Designing a minibinder against a ribosomal subunit interface protein

The target is the ribosomal subunit interface protein of Candidatus Woesebacteria, possibly just one domain of it.

Target sequence: MKIDIKTKDLEITEYIQKLVQKKLVSKIDRVTKNLTDDEKKATLRLKKRSRWGFRVNLSMWLPGKHHIFSEEIHKDLQSALVNLREEVISQIKEYKEKHNK

Starting binder sequence: QEEEELEEEQKEFLESIEDELFDVPDDVEDEVIDRLFQLFAERFEEQFGSELGEELREAFKTGNPDSPVGPLYNFFKRYRRIRRRQRRRLEEEQ

The two are predicted to dock like this:
Amino acid sequence: MKIDIKTKDLEITEYIQKLVQKKLVSKIDRVTKNLTDDEKKATLRLKKRSRWGFRVNLSMWLPGKHHIFSEEIHKDLQSALVNLREEVISQIKEYKEKHNK
Amino acid sequence: QEEEELEEEQKEFLESIEDELFDVPDDVEDEVIDRLFQLFAERFEEQFGSELGEELREAFKTGNPDSPVGPLYNFFKRYRRIRRRQRRRLEEEQ
């Protein structure tokens, strides 16, 4: 997939890039093998919250003007990304059911 | 060709809204979110014309996501649920 990572109050380190690739991108690619990278473009927004934790969201477009969006807050960035992934995959499965019928 | 340009403009509009919403505090009340959606709907009508603006209002009234404004309507609906869930989670942690 093609993913654009936007941050606020958070530096994009090599660790964060690898974490996003491992916990989010690779898993989404696994359930969207039939799509080219141009057919699964996403924007990932990450920020550190002022008192504690992280806020993350994903905005993704799929063929047929289908839009996917989810947002998670968690004290731990990895857990926020995992929760985000699970919600996004759930929406992808709904999309596939509509287009595989 | 004209349909592809309009589709791309609506995607850009949605991305701009998402950028603005990401700056909104995550603990604001539902009433604040509703007012923001009204402002976004007005901005949508200014940019895309009264016909598409009315389609958006009709989609909210009938709940029909198959209109030309379906992605935007679905986003507003989903975003409201997400914010309510987040606000409840934050309250429970205190």

All structures and outcomes here come from computation, and none from experiment.

What happens when the binder receives F22S/P71A/Q86I? It ranks far worse than the starting design. Originally, F22 in the binder's first helix lies across target R45, L46, K47, R55 and N57, binder P71 rests on target W61, and binder Q86 hydrogen-bonds to the backbone of target E71. The variant cannot be placed reliably. Losing the broad phenylalanine ring is a plausible cause, but the edits cannot be separated.

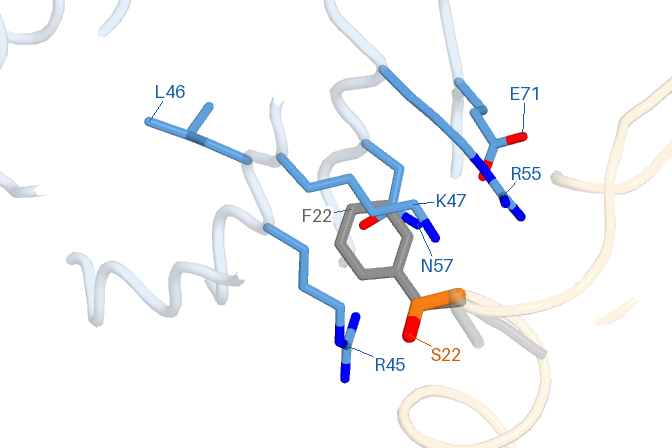
F22S, laid onto the earlier pose, near target R45, K47, R55 and N57, with the old side chain gray, the new one orange and target residues blue. Throughout, dashed lines are the polar contacts of just the one model drawn; a bond that most other predictions lack is treated as absent in the text.

How does K11R/L21V/F22I fare? The modelled interface deteriorates sharply. Binder R11 keeps the contact with target W61 but approaches the likewise positive target K41, and binder V21 loses a backbone hydrogen bond to target R55. Binder I22 reaches only target K47 and R55, suggesting that a branched side chain covers this patch less well than a flat ring.

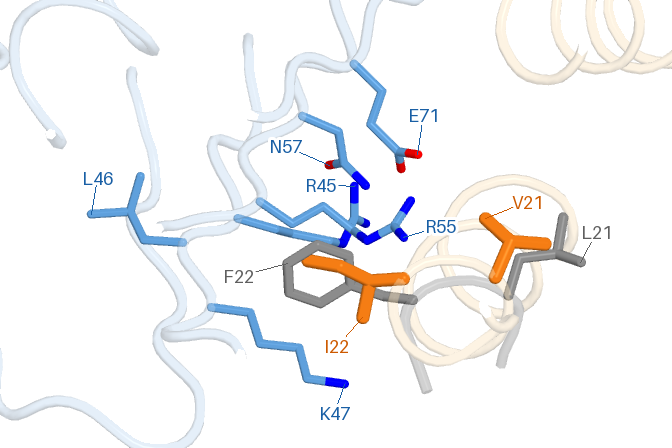
F22I and L21V near target R45, K47, R55 and N57.

What does K11Q/R35A do? The ranking is essentially unchanged, and the starting design stays. Glutamine leans on target W61 as lysine did, so binder position 11 seems not to need a charge. Position 35, in the binder's second helix, has no lasting target contact either way.

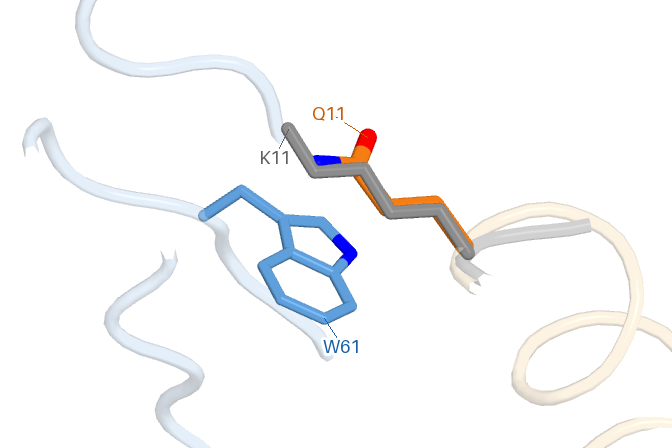
K11Q beside target W61.

Where does F22L/R83E/L90I lead? To a large predicted loss. Binder R83 sat near the positive target R55, so an acid might seem suitable, while binder L90 lay against target W52 and I73. With the F22 ring also gone, no trustworthy pose emerges, and the new contacts cannot be judged.

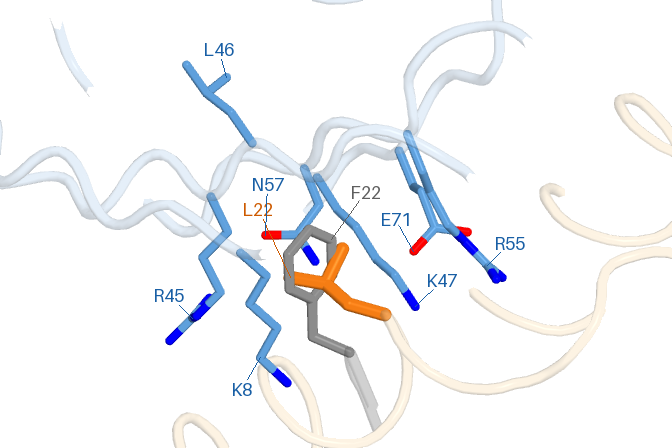
F22L near target R45, K47, R55 and N57.

What comes of L14Y/E18R/D19E, all in the binder's first helix? The design ranks much worse. Binder E18 formed a salt bridge with target R45 and hydrogen bonds with target S59 and H67. Arginine finds target N57 instead, but sets a positive charge beside R45, probably a costly reversal. Binder Y14 also loses target H67, and binder E19 loses the salt bridge to target K6.

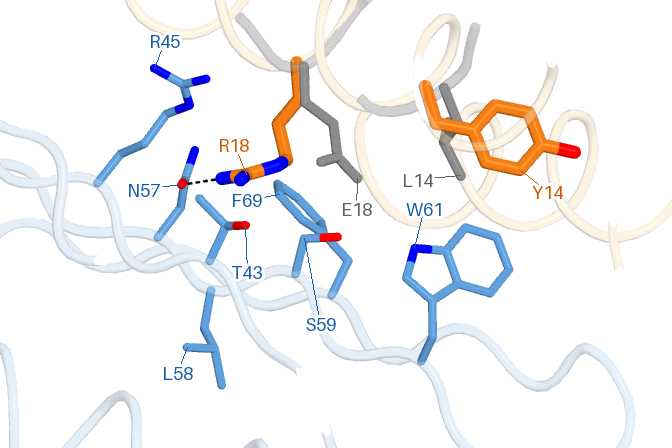
E18R and L14Y near target R45, N57, S59, W61 and F69.

What is the effect of E7Q/D26Y/R78Q? There is no real predicted gain or loss. Binder Q7 still touches target K65. In the binder's loop, Y26 trades a salt bridge with target R49 for hydrogen bonds to target R55 and E71, while binder Q78 leaves target F69 and hydrogen-bonds to target Q91. These exchanges may roughly cancel.

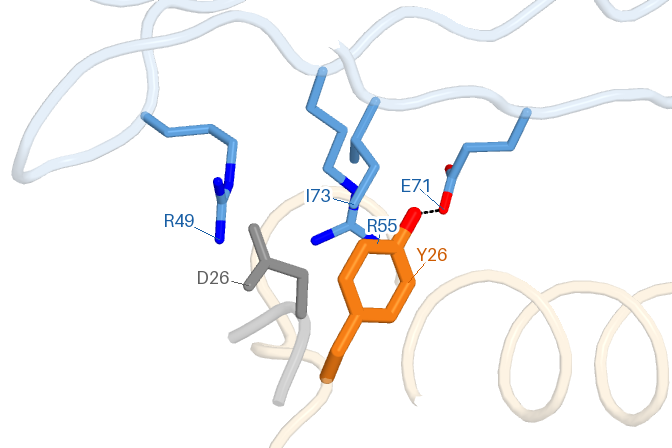
D26Y among target R49, R55, E71 and I73.

How does the binder respond to E7N/Y79V/I82W? Its modelled interface deteriorates greatly. Binder N7 stays against target K65. In the binder's fourth helix, V79 and W82 both still meet target F69, but W82 loses target E71 and neighbouring R78 comes away from F69. The smaller valine and bulky tryptophan may fit poorly here, though these modest shifts do not fully explain the loss.

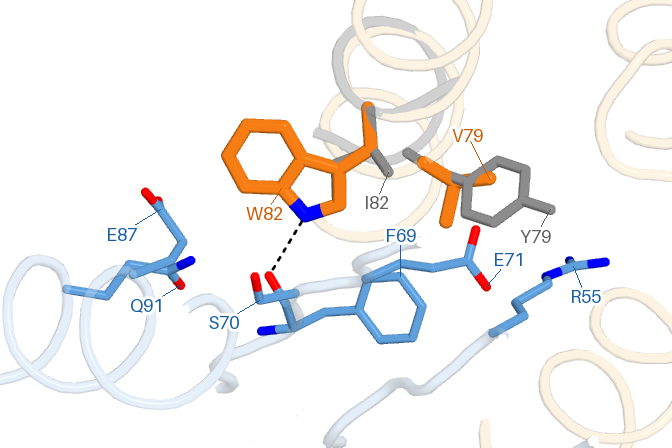
I82W and Y79V near target F69, S70 and E71.

And E18V/L21M/F22E? This trial ranks worse. Binder V18 still touches target R45 and F69 but cannot make glutamate's polar bonds, and binder M21 has no steady contact. Binder E22 keeps only target R45 and a backbone bond to target K47. Binder E15 picks up bonds to target R45, S59 and W61, apparently without making up the difference.

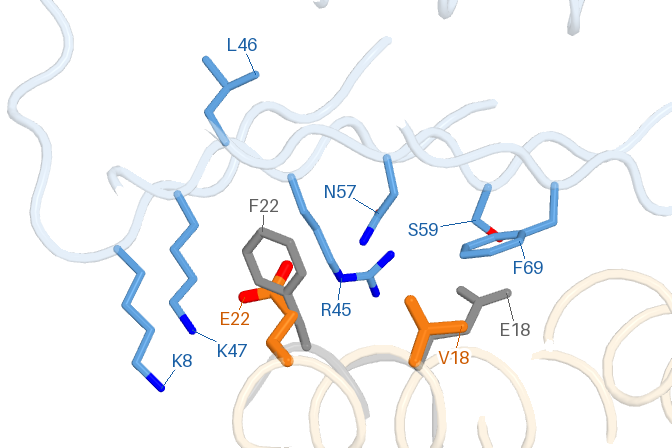
F22E and E18V near target R45, K47, S59 and F69.

What follows from E9A/E15A/R83M? The modelled interface holds about level. Binder position 9 makes no stable contact. Binder A15 gives up both a salt bridge to target K6 and an unfavorable approach to target D4, which may offset each other, and its backbone bonds to target R45. Binder M83 removes the like-charge pairing with target R55 but only grazes target E71.

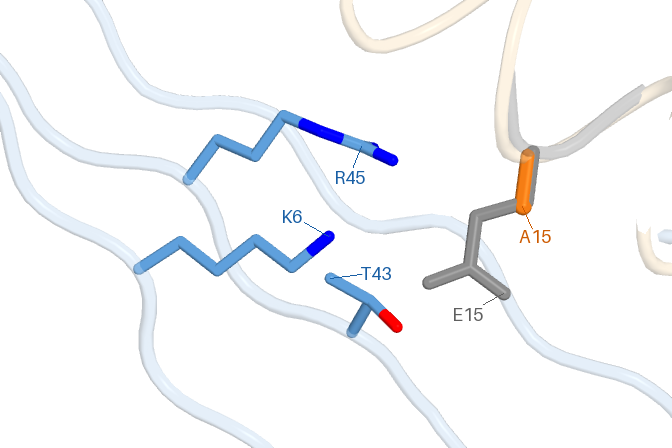
E15A near target K6, T43 and R45.

What about L21F/V24D? The predicted loss is severe. Both original binder residues, where the first helix runs into a loop, made backbone hydrogen bonds with target R55. The variant has no dependable pose. Perhaps these side chains help position that backbone, but the contacts cannot show it.

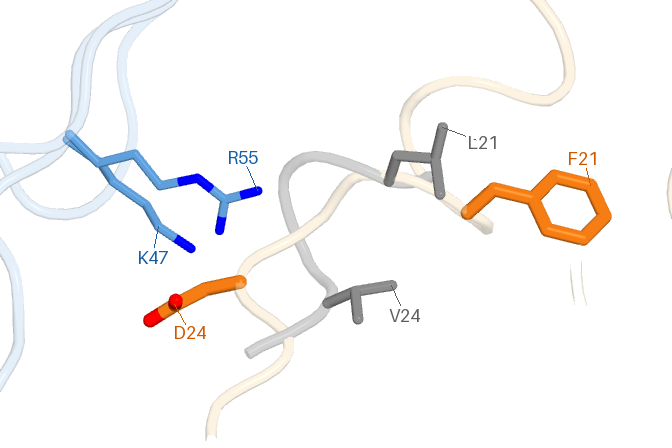
V24D and L21F, laid onto the earlier pose, near target K47 and R55.

How does K11Q/D66S/R89Q turn out? It ranks better and becomes the best design so far, with all three edits carried forward. Binder Q89 exchanges a salt bridge with target E72 for a hydrogen bond to the backbone of target I73, and nearby binder Q86 gains one to target E71. An amide suits the exposed backbone of a strand. Since K11Q changed little earlier and binder position 66 makes no steady contact, R89Q is the likeliest contributor, though it is not tested alone.

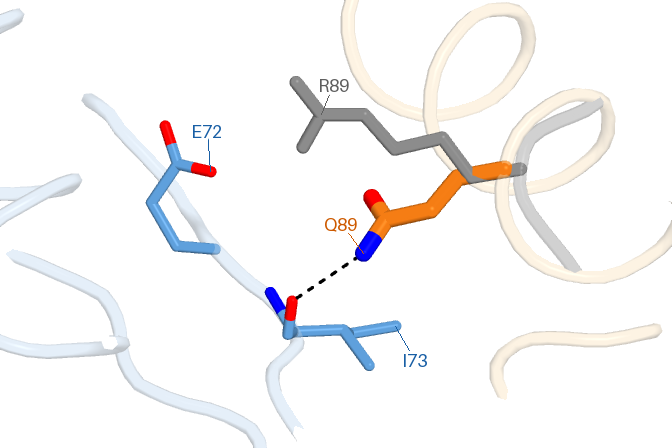
R89Q beside target E72 and I73.

What does L14T/E18R/F75Y bring? A large predicted loss against the new best design. Binder R18 again confronts target R45 with like charge and forfeits the hydrogen bonds to target S59 and H67. Binder T14 retains target W61 but loses H67. Binder Y75 adds contact with that histidine, seemingly too little to compensate.

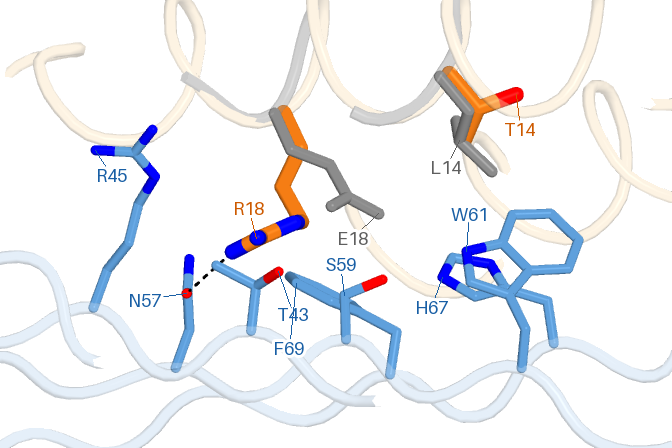
E18R and L14T near target R45, S59, W61, H67 and F69.

How does F22S/V24D/R85K compare? It ranks far worse. Binder S22 offers a hydrogen bond to target N57 in place of the ring's wide coverage. Binder D24 makes backbone bonds to target K47 and R55, while binder K85 keeps the salt bridge to target E72 but loses the bond to the backbone of target E71. The added polar contacts appear insufficient to replace what is lost.

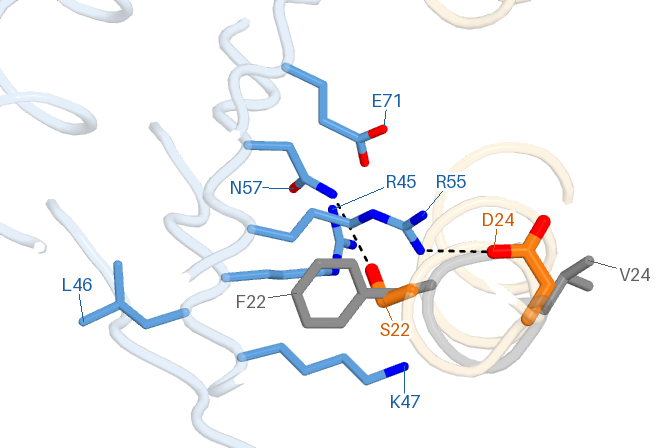
F22S and V24D near target R45, K47, R55 and N57.

What results from E18D/E93L? The modelled interface deteriorates. Binder L93 lies against target W52, as the glutamate did. Binder D18 preserves the salt bridge with target R45 but no longer reaches target S59, H67 or F69, and binder D19 loses target K6. This suggests that length matters at position 18 as well as charge.

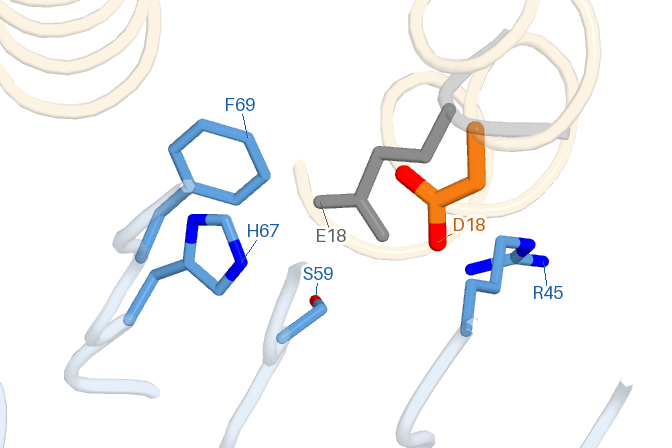
E18D near target R45, S59, H67 and F69.

What happens with P25E/E92Q? The design ranks about the same, and neither edit is kept. These binder positions, in a loop and near the end of the fourth helix, have no persistent target contact before or after. Binder P71 slips off target W61 with little apparent consequence.

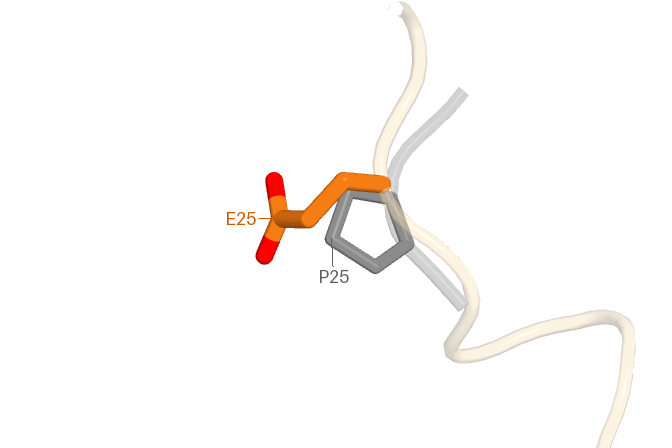
P25E, with no target residue close enough to be drawn.

Where does L6Q/Q86I leave the design? The modelled interface improves, and both edits enter the best design so far. Binder I86 replaces a hydrogen bond to target E71 with nonpolar contact against E71 and I73, and binder R83 gains a salt bridge to E71. Binder position 6 makes no steady contact, so a hydrophobic side chain suiting this strand is the likelier explanation. Q86I also appeared in the first trial, where its companion edits may have masked any benefit.

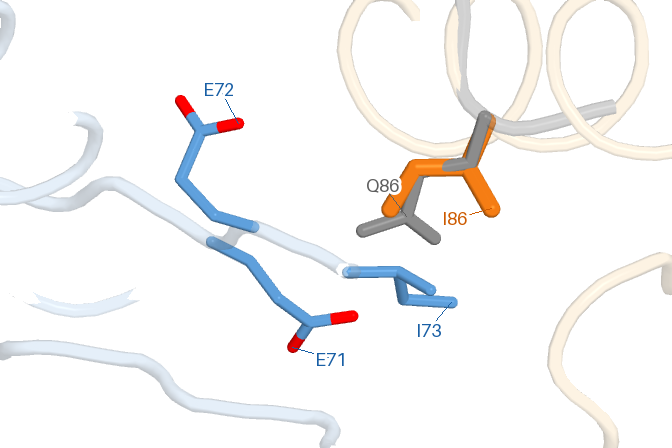
Q86I beside target E71, E72 and I73.

What does Q11K/E15Q/I86L change? Little in the ranking, so the best design so far stands. Binder K11 still rests on target W61. Binder Q15 merely brushes target K6, T43 and R45, shedding favorable and unfavorable charge contacts together. Binder L86 covers target E71, E72 and I73, although the salt bridge from binder R83 disappears. Either hydrophobic residue seems acceptable at 86.

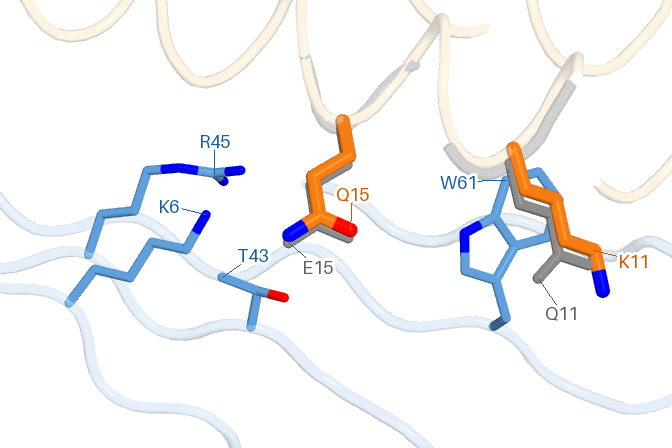
E15Q and Q11K near target K6, T43, R45 and W61.

How does E8Q/F22S/E29T do? It gives a predicted loss. Binder S22 only skims target R45, K47 and R55, and binder E15 loses its contacts as well. Binder positions 8 and 29 have no steady target contact in either form, which points to the missing ring as the probable cause.

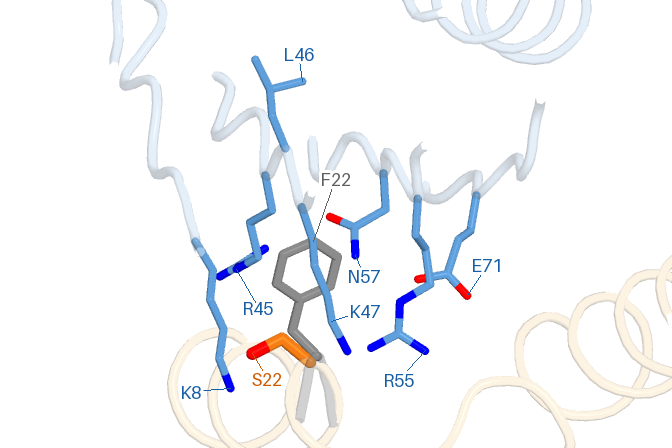
F22S near target R45, K47, R55 and N57.

What is the outcome of L14R/F22L/D23E? The design ranks much worse. Binder E23 preserves the salt bridge with target K8, but binder R14 loses target H67, and binder L22 loses target L46 and N57. Leucine appears to be an incomplete substitute for phenylalanine, though the edit at 14 may share responsibility.

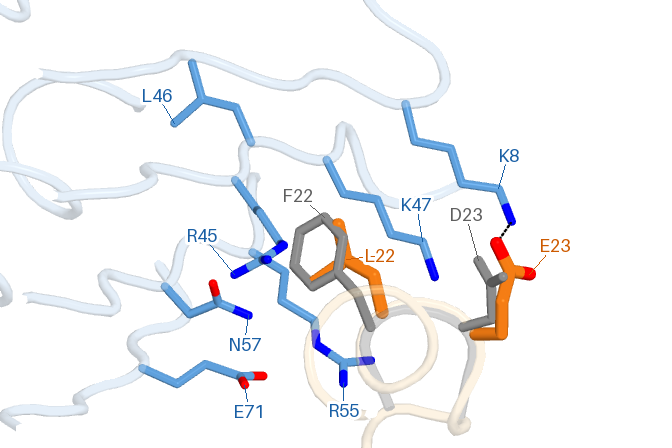
F22L and D23E near target K8, R45, K47 and R55.

The best design overall comes from the L6Q/Q86I trial. It carries L6Q/K11Q/D66S/Q86I/R89Q, ranks better than the start and has a confidently predicted interface.

Final binder sequence: QEEEEQEEEQQEFLESIEDELFDVPDDVEDEVIDRLFQLFAERFEEQFGSELGEELREAFKTGNPSSPVGPLYNFFKRYRRIRRRIRRQLEEEQ

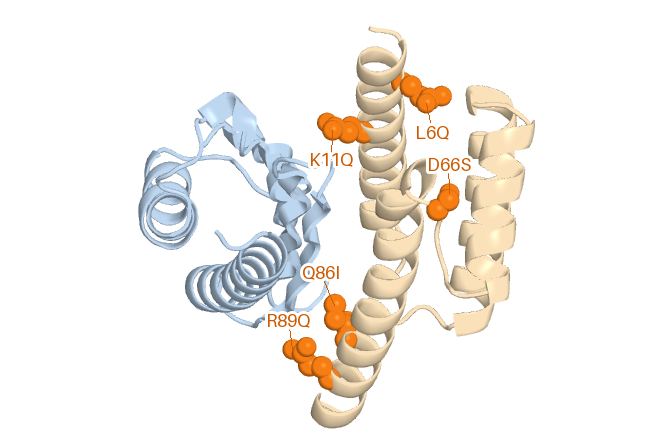
The whole final complex, with the target pale blue, the binder pale orange and side chains that differ from the start as orange spheres.

What does this target want from a binder? Along the binder's first helix, the predictions favor phenylalanine at 22, spread over the target's strands around R45, K47, R55 and N57. They favor glutamate at 18, long enough to join target R45, S59 and H67, and leucine at 14 against target W61 and H67. Every variant changing one of these positions ranks worse, although always with other edits present. Binder D19 and D23 supply acids for target K6, R45 and K8.

Along the binder's fourth helix, the favored design has F75, Y79 and I82 around target F69, and R85 paired with target E72. Both predicted gains involve contacts with target I73: a glutamine at binder 89 bonding to its backbone, and a hydrophobic residue at binder 86 lying against it. Binder positions 11 and 15 appear more tolerant.

The predictions argue against removing the ring at binder 22, or shortening or reversing the charge of the acid at 18. With less certainty, they also discourage replacing binder L21 and V24 near target R55, or combining a small residue at 79 with a bulky one at 82.